The target is an iron chaperone from Auritidibacter.

Target sequence: MSAAIVTFQDYLELIADTEHQEKFVALVRSTEAMHAGLTVEIKWNTPMLTLGGTFIIAFSVAKTHIAVGPELVILEQFRARVSEAGYQSTKSQFTIPWDAEVNWSLLREMVEQTIMLKKGSKTFWYAG

Starting nanobody, numbered sequentially along its chain: EVQLVESGGGLVEAGGSLRLSCVASGLTSDDYFMAWFRQVPGQEREFVSHINWGRGTTYYADSVKGRFTISRDNAKNAMYLQMNELKPDDTAVYYCAASTNFFPGFPLERYYDFWGQGTQVTVSS

In silico complex, binder last:
């Protein structure tokens, strides 16, 4: 059966394409650097950034793209901006094709808005 | 359009086994998660297990780990849940769910876009 995915390095080993792995690392680590106190964790086999024990944003890889999953309320707030950046989205995520440029200003604004929204939160998921 | 159909539920004595099936249609790529949830009346749906369809990696809730096994058959577009050492606390309606465009096997029902009708599992003492 599949090995446990416990660390970020465990997850990276699932990415066979070296250029994809490097892009994914750059995405996650650069996003982590956007705010002091963000930490990379693996939960439910998925890399994510947390702040003070709260969920901020998650990342996963697919064959053709990176999937980015903010809080649902944050994605809905930024949906027009995600579309304007050229990314496709679903209810729960948006996708960055491997050959597409990362829109760093969009990502920063989403992260900052999420941190503001969850300031002082005592729960992992946004409660309302 | 994605459609999910569960089957295989029934009545079983404690300690017994059941195998649930979920047949999927309308999935256009391997980039998705499928999951099992279960629900007791008056409670929210509880996460049971997920499988990454493309990679085959699996995750289990602590309450079922070691007793339940999720698997897939790509040729039949089917997902299975083998449930062994069943307990009365496993009694619930079991739902098949899918999260399209591969994000992520989170244990919250609001992250899944498509759902089956459910199949009843009843474990008698």
């Amino acid at each position: 059966m599949s090995a446990a995915i416990v660390t970020f390095q465990d997850y990276l080993e699932l990415i066979a394409d070296t250029e994809h792995q490097e892009k994914f690392v750059a995405l996650v680590r650069s996003t982590e650097a956007m705010h002091a106190g963000l930490t990379v964790e693996i939960k439910w086999n998925t890399p994510m950034l947390t702040l003070g024990g709260t969920f901020i944003i998650a990342f996963s890889v697919a064959k053709t793209h990176i999937a980015v999953g903010p809080e649902l309320v944050i994605l809905e707030q930024f949906r027009a901006r995600v579309s304007e950046a050229g990314y496709q989205s679903t209810k729960s995520q948006f996708t960055i094709p491997w050959d597409a440029e990362v829109n760093w200003s969009l990502l920063r604004e989403m992260v900052e808005q999420t941190i503001m929204l969850k300031k002082g939160s005592k729960t992992f998921w946004y409660a309302g | 359009e994605v459609q999910l159909v569960e089957s295989g539920g029934g009545l079983v004595e404690a300690g017994g086994s059941l195998r649930l099936s979920c047949v999927a249609s309308g999935l256009t790529s391997d980039d998705y998660f499928m999951a099992w949830f279960r629900q007791v009346p008056g409670q929210e749906r509880e996460f049971v297990s997920h499988i990454n369809w493309g990679r085959g990696t699996t995750y289990y809730a602590d309450s079922v780990k070691g007793r339940f096994t999720i698997s897939r058959d790509n040729a039949k577009n089917a997902m299975y849940l083998q449930m062994n050492e069943l307990k009365p606390d496993d009694t619930a309606v079991y739902y098949c769910a899918a999260s399209t465009n591969f994000f992520p096997g989170f244990p919250l029902e609001r992250y899944y876009d498509f759902w089956g009708q459910g199949t009843q599992v009843t474990v008698s003492s």

Every structure and binding outcome here comes from computation, and none has been measured.

In the nanobody, the backbone of T58 hydrogen-bonds to target N45, and P107 rests against target W44. What do T58H and P107L together do to the interaction?

Prediction: They loosen it greatly, leaving no reliable bound structure. Proline may help shape CDR3, but either change could be responsible. The starting design remains the current lead.

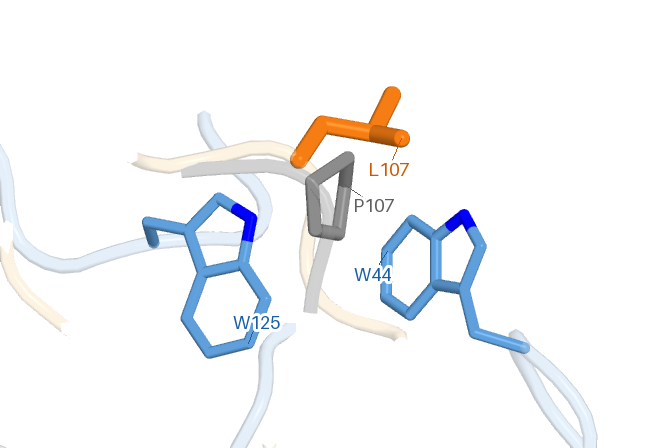
P107L near target W44 and W125, with the old side chain gray, the new one orange and target residues blue. Each close-up shows one of several predicted models, with close polar atoms joined by dashes; a bond that most other predictions lack is treated as absent in the text.

Binder Y59, in CDR2, lies against target W44 and N45. Would Y59W disrupt binding?

Prediction: No, binding looks undisturbed. The larger ring loses N45 but still meets W44, which may be enough. The change is not kept.

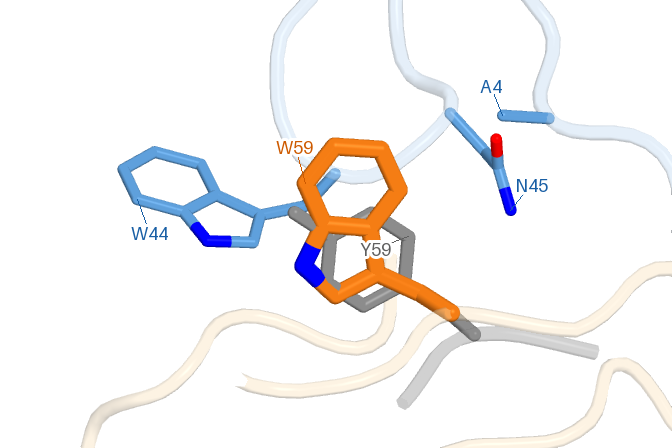
Y59W with target A4, W44 and N45.

Binder D31, in CDR1, touches target A62, while P107 meets target W44. Where does the mutant with D31N and P107E land relative to the current lead?

Prediction: Far below it, with no dependable placement on the target. A charge beside tryptophan may be costly, though the two changes cannot be separated.

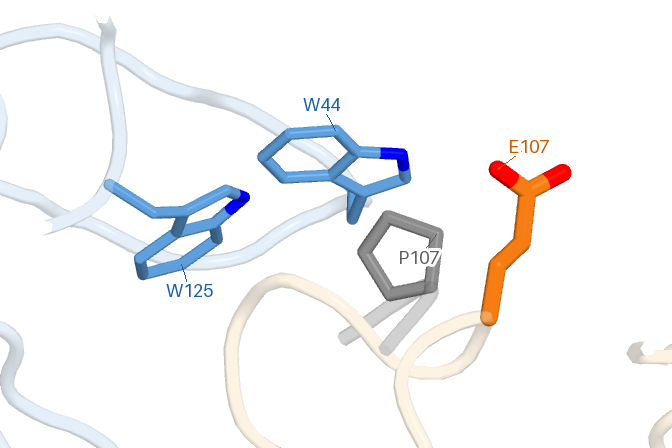
P107E with target W44 and W125.

Binder T58 bonds through its backbone to target N45, and N101 does so to target Q93 while touching target T90. What do T58N and N101R do to the interaction?

Prediction: They loosen it. N58 keeps its bond and adds one to target S2, but R101 only grazes target T64 and H65, and binder F102 loses target A62. Arginine may be too long for this spot.

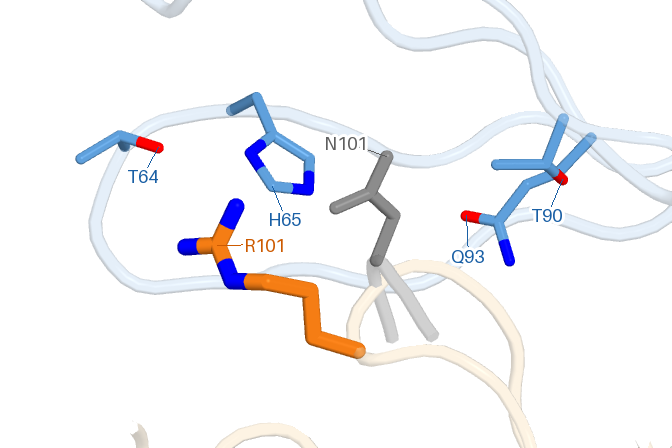
N101R with target T64, H65, T90 and Q93.

Binder Y59 touches target W44 and N45, and F106 nestles among target W44, T46, M48, F55 and W125. Would Y59T with F106Y disrupt binding?

Prediction: Yes, severely, and no convincing complex forms. The largely nonpolar pocket may reject tyrosine's hydroxyl, although losing the ring at 59 could also matter.

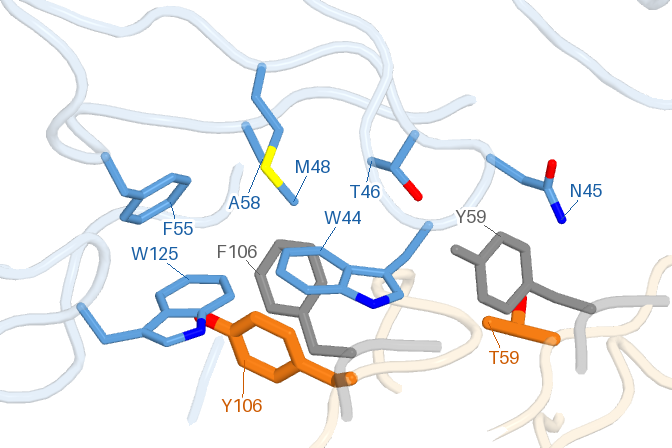
F106Y and Y59T with target W44, N45, M48, F55 and W125.

Binder P107 sits against target W44. Where does P107N alone land relative to the current lead?

Prediction: Far below it, without a trustworthy bound structure. This single change shows that the position is sensitive, probably because proline both restrains the loop and offers tryptophan a nonpolar surface.

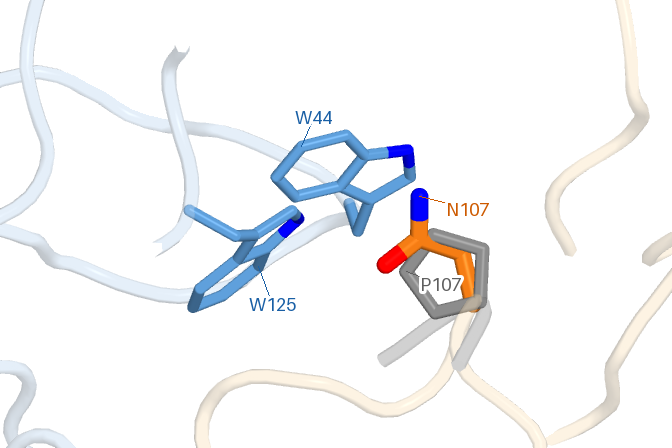
P107N with target W44 and W125.

Binder F102 lies along target S60, V61 and A62, its backbone bonded to S60, and P107 touches target W44. What do F102S and P107L do to the interaction?

Prediction: They loosen it. L107 still reaches W44, and S102 hydrogen-bonds to target S60, H65 and Q93, but binder F103 loses target F59 and A67. The added polar contacts apparently cannot make up for lost packing or a more flexible loop.

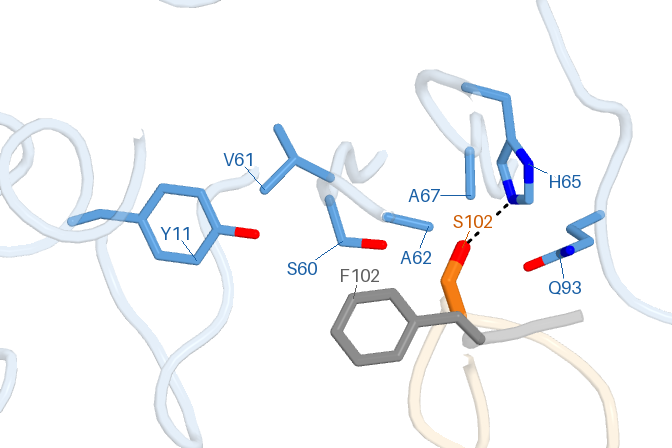
F102S with target S60, V61, A62, H65 and Q93.

Binder R110 leans on target L72 and bonds through its backbone to target K91. Would R110E disrupt binding?

Prediction: No, it holds about steady. Both contacts survive the charge reversal, plausibly because neither needs arginine's charged tip. The current lead keeps R110.

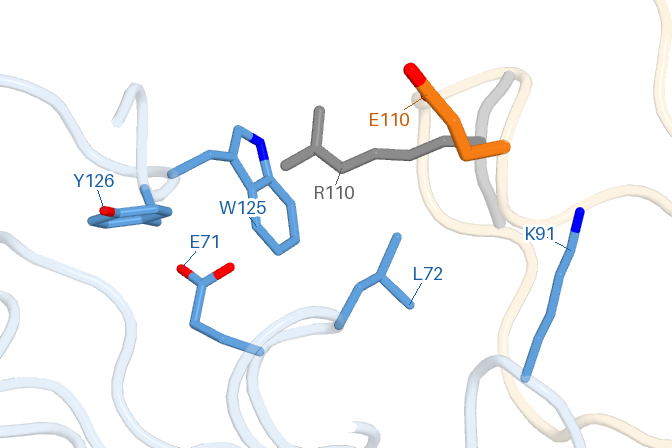
R110E with target E71, L72 and K91.

Binder D31 touches target A62, and F106 fills the pocket lined by target W44, T46, M48, F55 and W125. Where does D31P with F106V land relative to the current lead?

Prediction: Far below it, with no credible fit to the target. Valine is probably too small for the pocket, though proline could also distort CDR1.

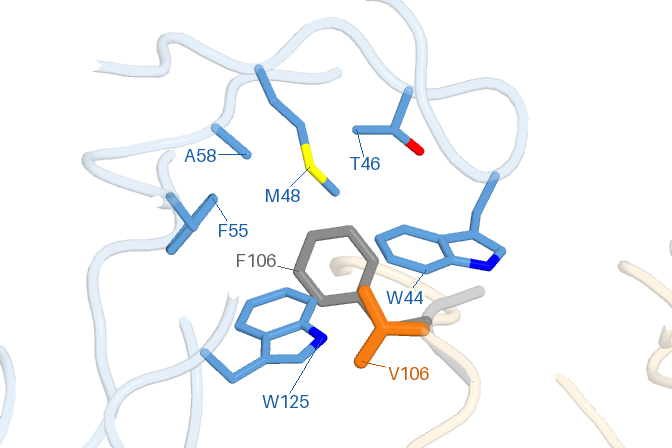
F106V with target W44, T46, M48, F55 and W125.

Binder Y59 meets target W44 and N45, and Y111 meets target L72, S92 and W125. What do Y59H and Y111K do to the interaction?

Prediction: They loosen it sharply, leaving the binding arrangement uncertain. Lysine is probably a poor substitute for a ring beside leucine and tryptophan, but Y59H may share the blame.

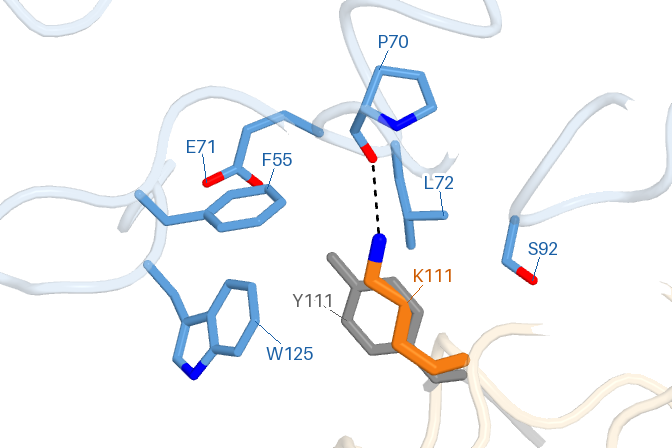
Y111K with target L72, S92 and W125.

Binder H50, in CDR2, touches target W44. Would H50Q disrupt binding?

Prediction: Yes, binding weakens. Q50 only brushes target W44 and N45, and binder N101 loses its backbone bond to target Q93. Histidine's flat ring likely supports the tryptophan better than a flexible amide does.

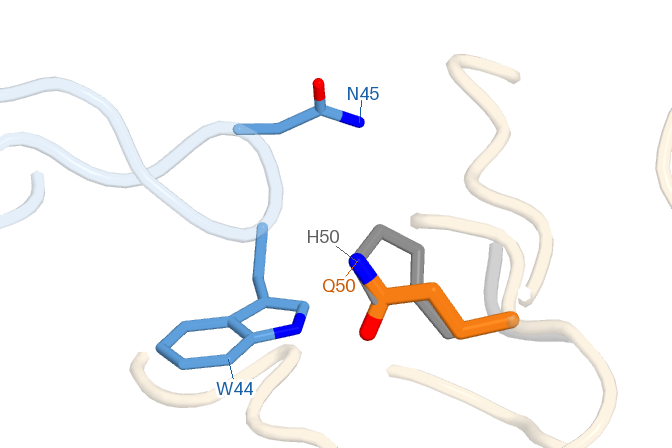
H50Q with target W44 and N45.

Binder R55, in CDR2, rests on target L14 and hydrogen-bonds to the backbone of target V61. Where does R55F land relative to the current lead?

Prediction: Above it. The phenylalanine gives up the hydrogen bond but lies against both L14 and V61, a nonpolar patch that probably suits a ring better than a charge. This mutant becomes the current lead.

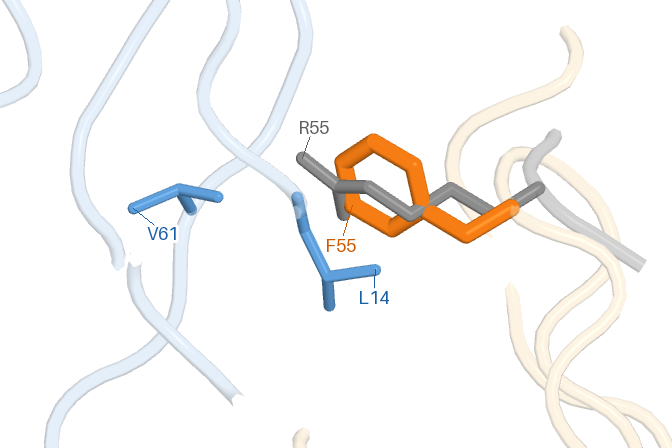
R55F with target L14 and V61.

In CDR3, binder F102 touches target V61 and A62 and bonds through its backbone to target S60, while P104 meets target T46. What do F102L and P104G do to the interaction?

Prediction: They tighten it, and both are carried forward. L102 fits against target S60, V61, A62 and A67, with a backbone bond to target Q93. G104 makes no lasting contact, but binder F103 picks up T46 and S60, and binder N101 bonds to target S92. The smaller residues may let the loop settle more closely, though neither can be credited alone.

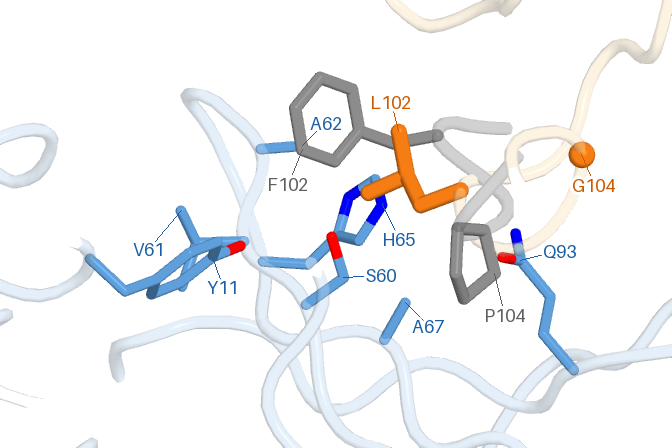
F102L and P104G with target S60, V61, A62, A67 and Q93.

Binder F103 now covers target T46, A58, F59, S60, A67, V68, G69 and Q93, mostly strand residues. Would F103Y disrupt binding?

Prediction: Yes, binding suffers. Y103 hydrogen-bonds to the backbone of G69 but touches only target G69, S92 and Q93, and binder N101 and L102 also lose contacts. Accommodating the hydroxyl seems to pull the ring out of its broad seat.

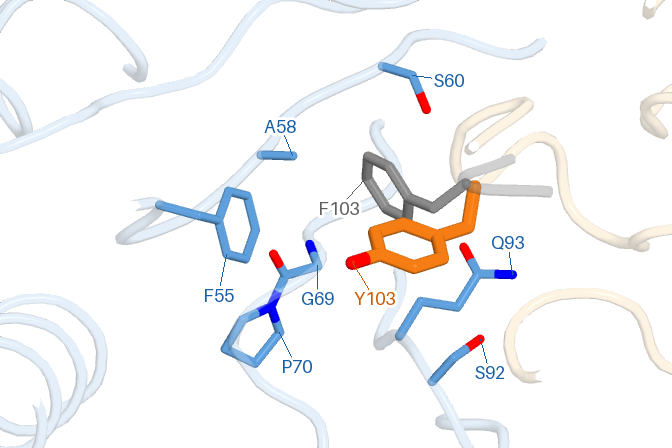
F103Y with target A58, S60, G69, S92 and Q93.

Binder Y111 lies against target L72 and S92. Where does Y111V land relative to the current lead?

Prediction: Below it. V111 keeps no consistent contact, binder F106 loses target F55, and binder R110 loses its bond to target K91. Valine appears too short to reach the target and brace this end of CDR3.

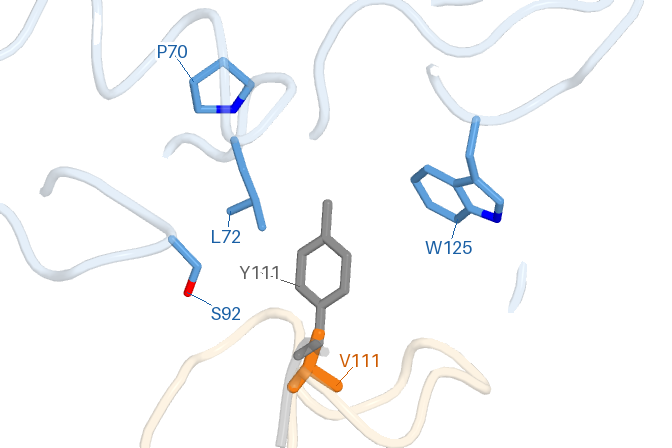
Y111V with target P70, L72, S92 and W125.

Binder G54, in CDR2, has no stable contact with the target, while N101 hydrogen-bonds to target S92 and touches target Q93. What do G54R and N101S do to the interaction?

Prediction: They tighten it, and both join the current lead. R54 lies along target K63, S101 keeps the bond to S92, and binder D31 gains one to the backbone of K63. The gain may come from the added contacts around K63, from serine's compact fit, or from both.

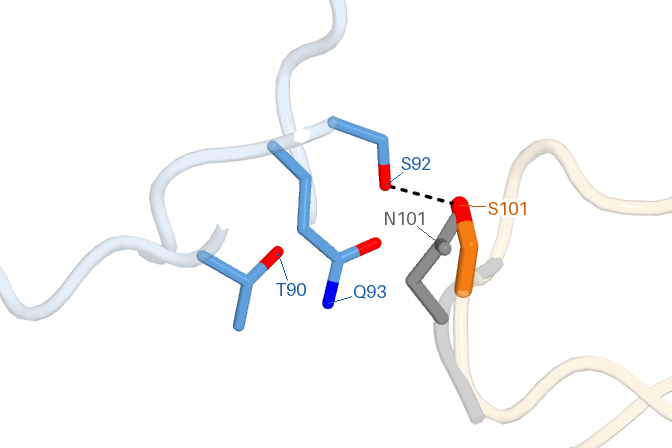
N101S with target T90, S92 and Q93.

Binder Y59 still rests against target W44 and N45. Would Y59F disrupt binding?

Prediction: No, binding is about the same. Phenylalanine keeps both contacts, suggesting that the ring matters more than the hydroxyl. The current lead retains tyrosine.

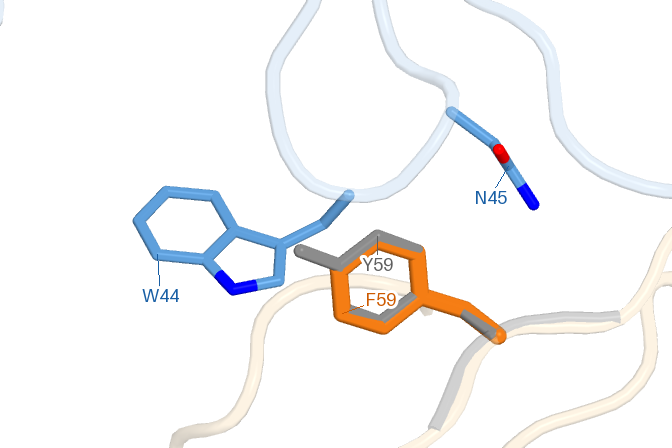
Y59F with target W44 and N45.

The best design overall carries G54R, R55F, N101S, F102L and P104G, and it is predicted to bind far better than the starting nanobody.

Final sequence: EVQLVESGGGLVEAGGSLRLSCVASGLTSDDYFMAWFRQVPGQEREFVSHINWRFGTTYYADSVKGRFTISRDNAKNAMYLQMNELKPDDTAVYYCAASTSLFGGFPLERYYDFWGQGTQVTVSS

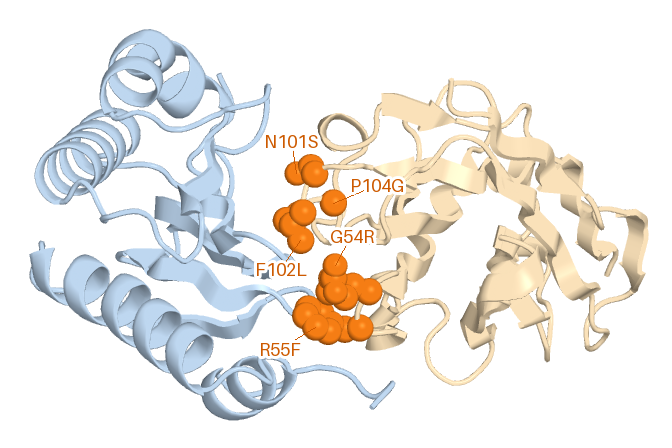
The final complex, with the target pale blue, the binder pale orange and the side chains that differ from the start as orange spheres.

What does this target want from a binder?

The predictions favor a nonpolar CDR3 core, with binder F103 spread across the target's strands and F106 in the pocket around target W44, M48, F55 and W125. Target W44 is best served by rings: binder H50, P107 and an aromatic residue at 59, where tyrosine, phenylalanine and tryptophan fare alike. Phenylalanine at binder 55 suits target L14 and V61, and binder Y111 supplies the reach to target L72. Binder L102 with G104, and R54 with S101, are favored as pairs, while position 110 tolerates either charge.

The predictions disfavor a hydroxyl on binder F103, a polar replacement for P107, glutamine at 50 and valine at 111. Changing F106, or placing arginine at 101 or serine at 102, also looks risky, though that evidence comes only from paired changes. An extra hydrogen bond does not appear to repay lost nonpolar packing on this surface.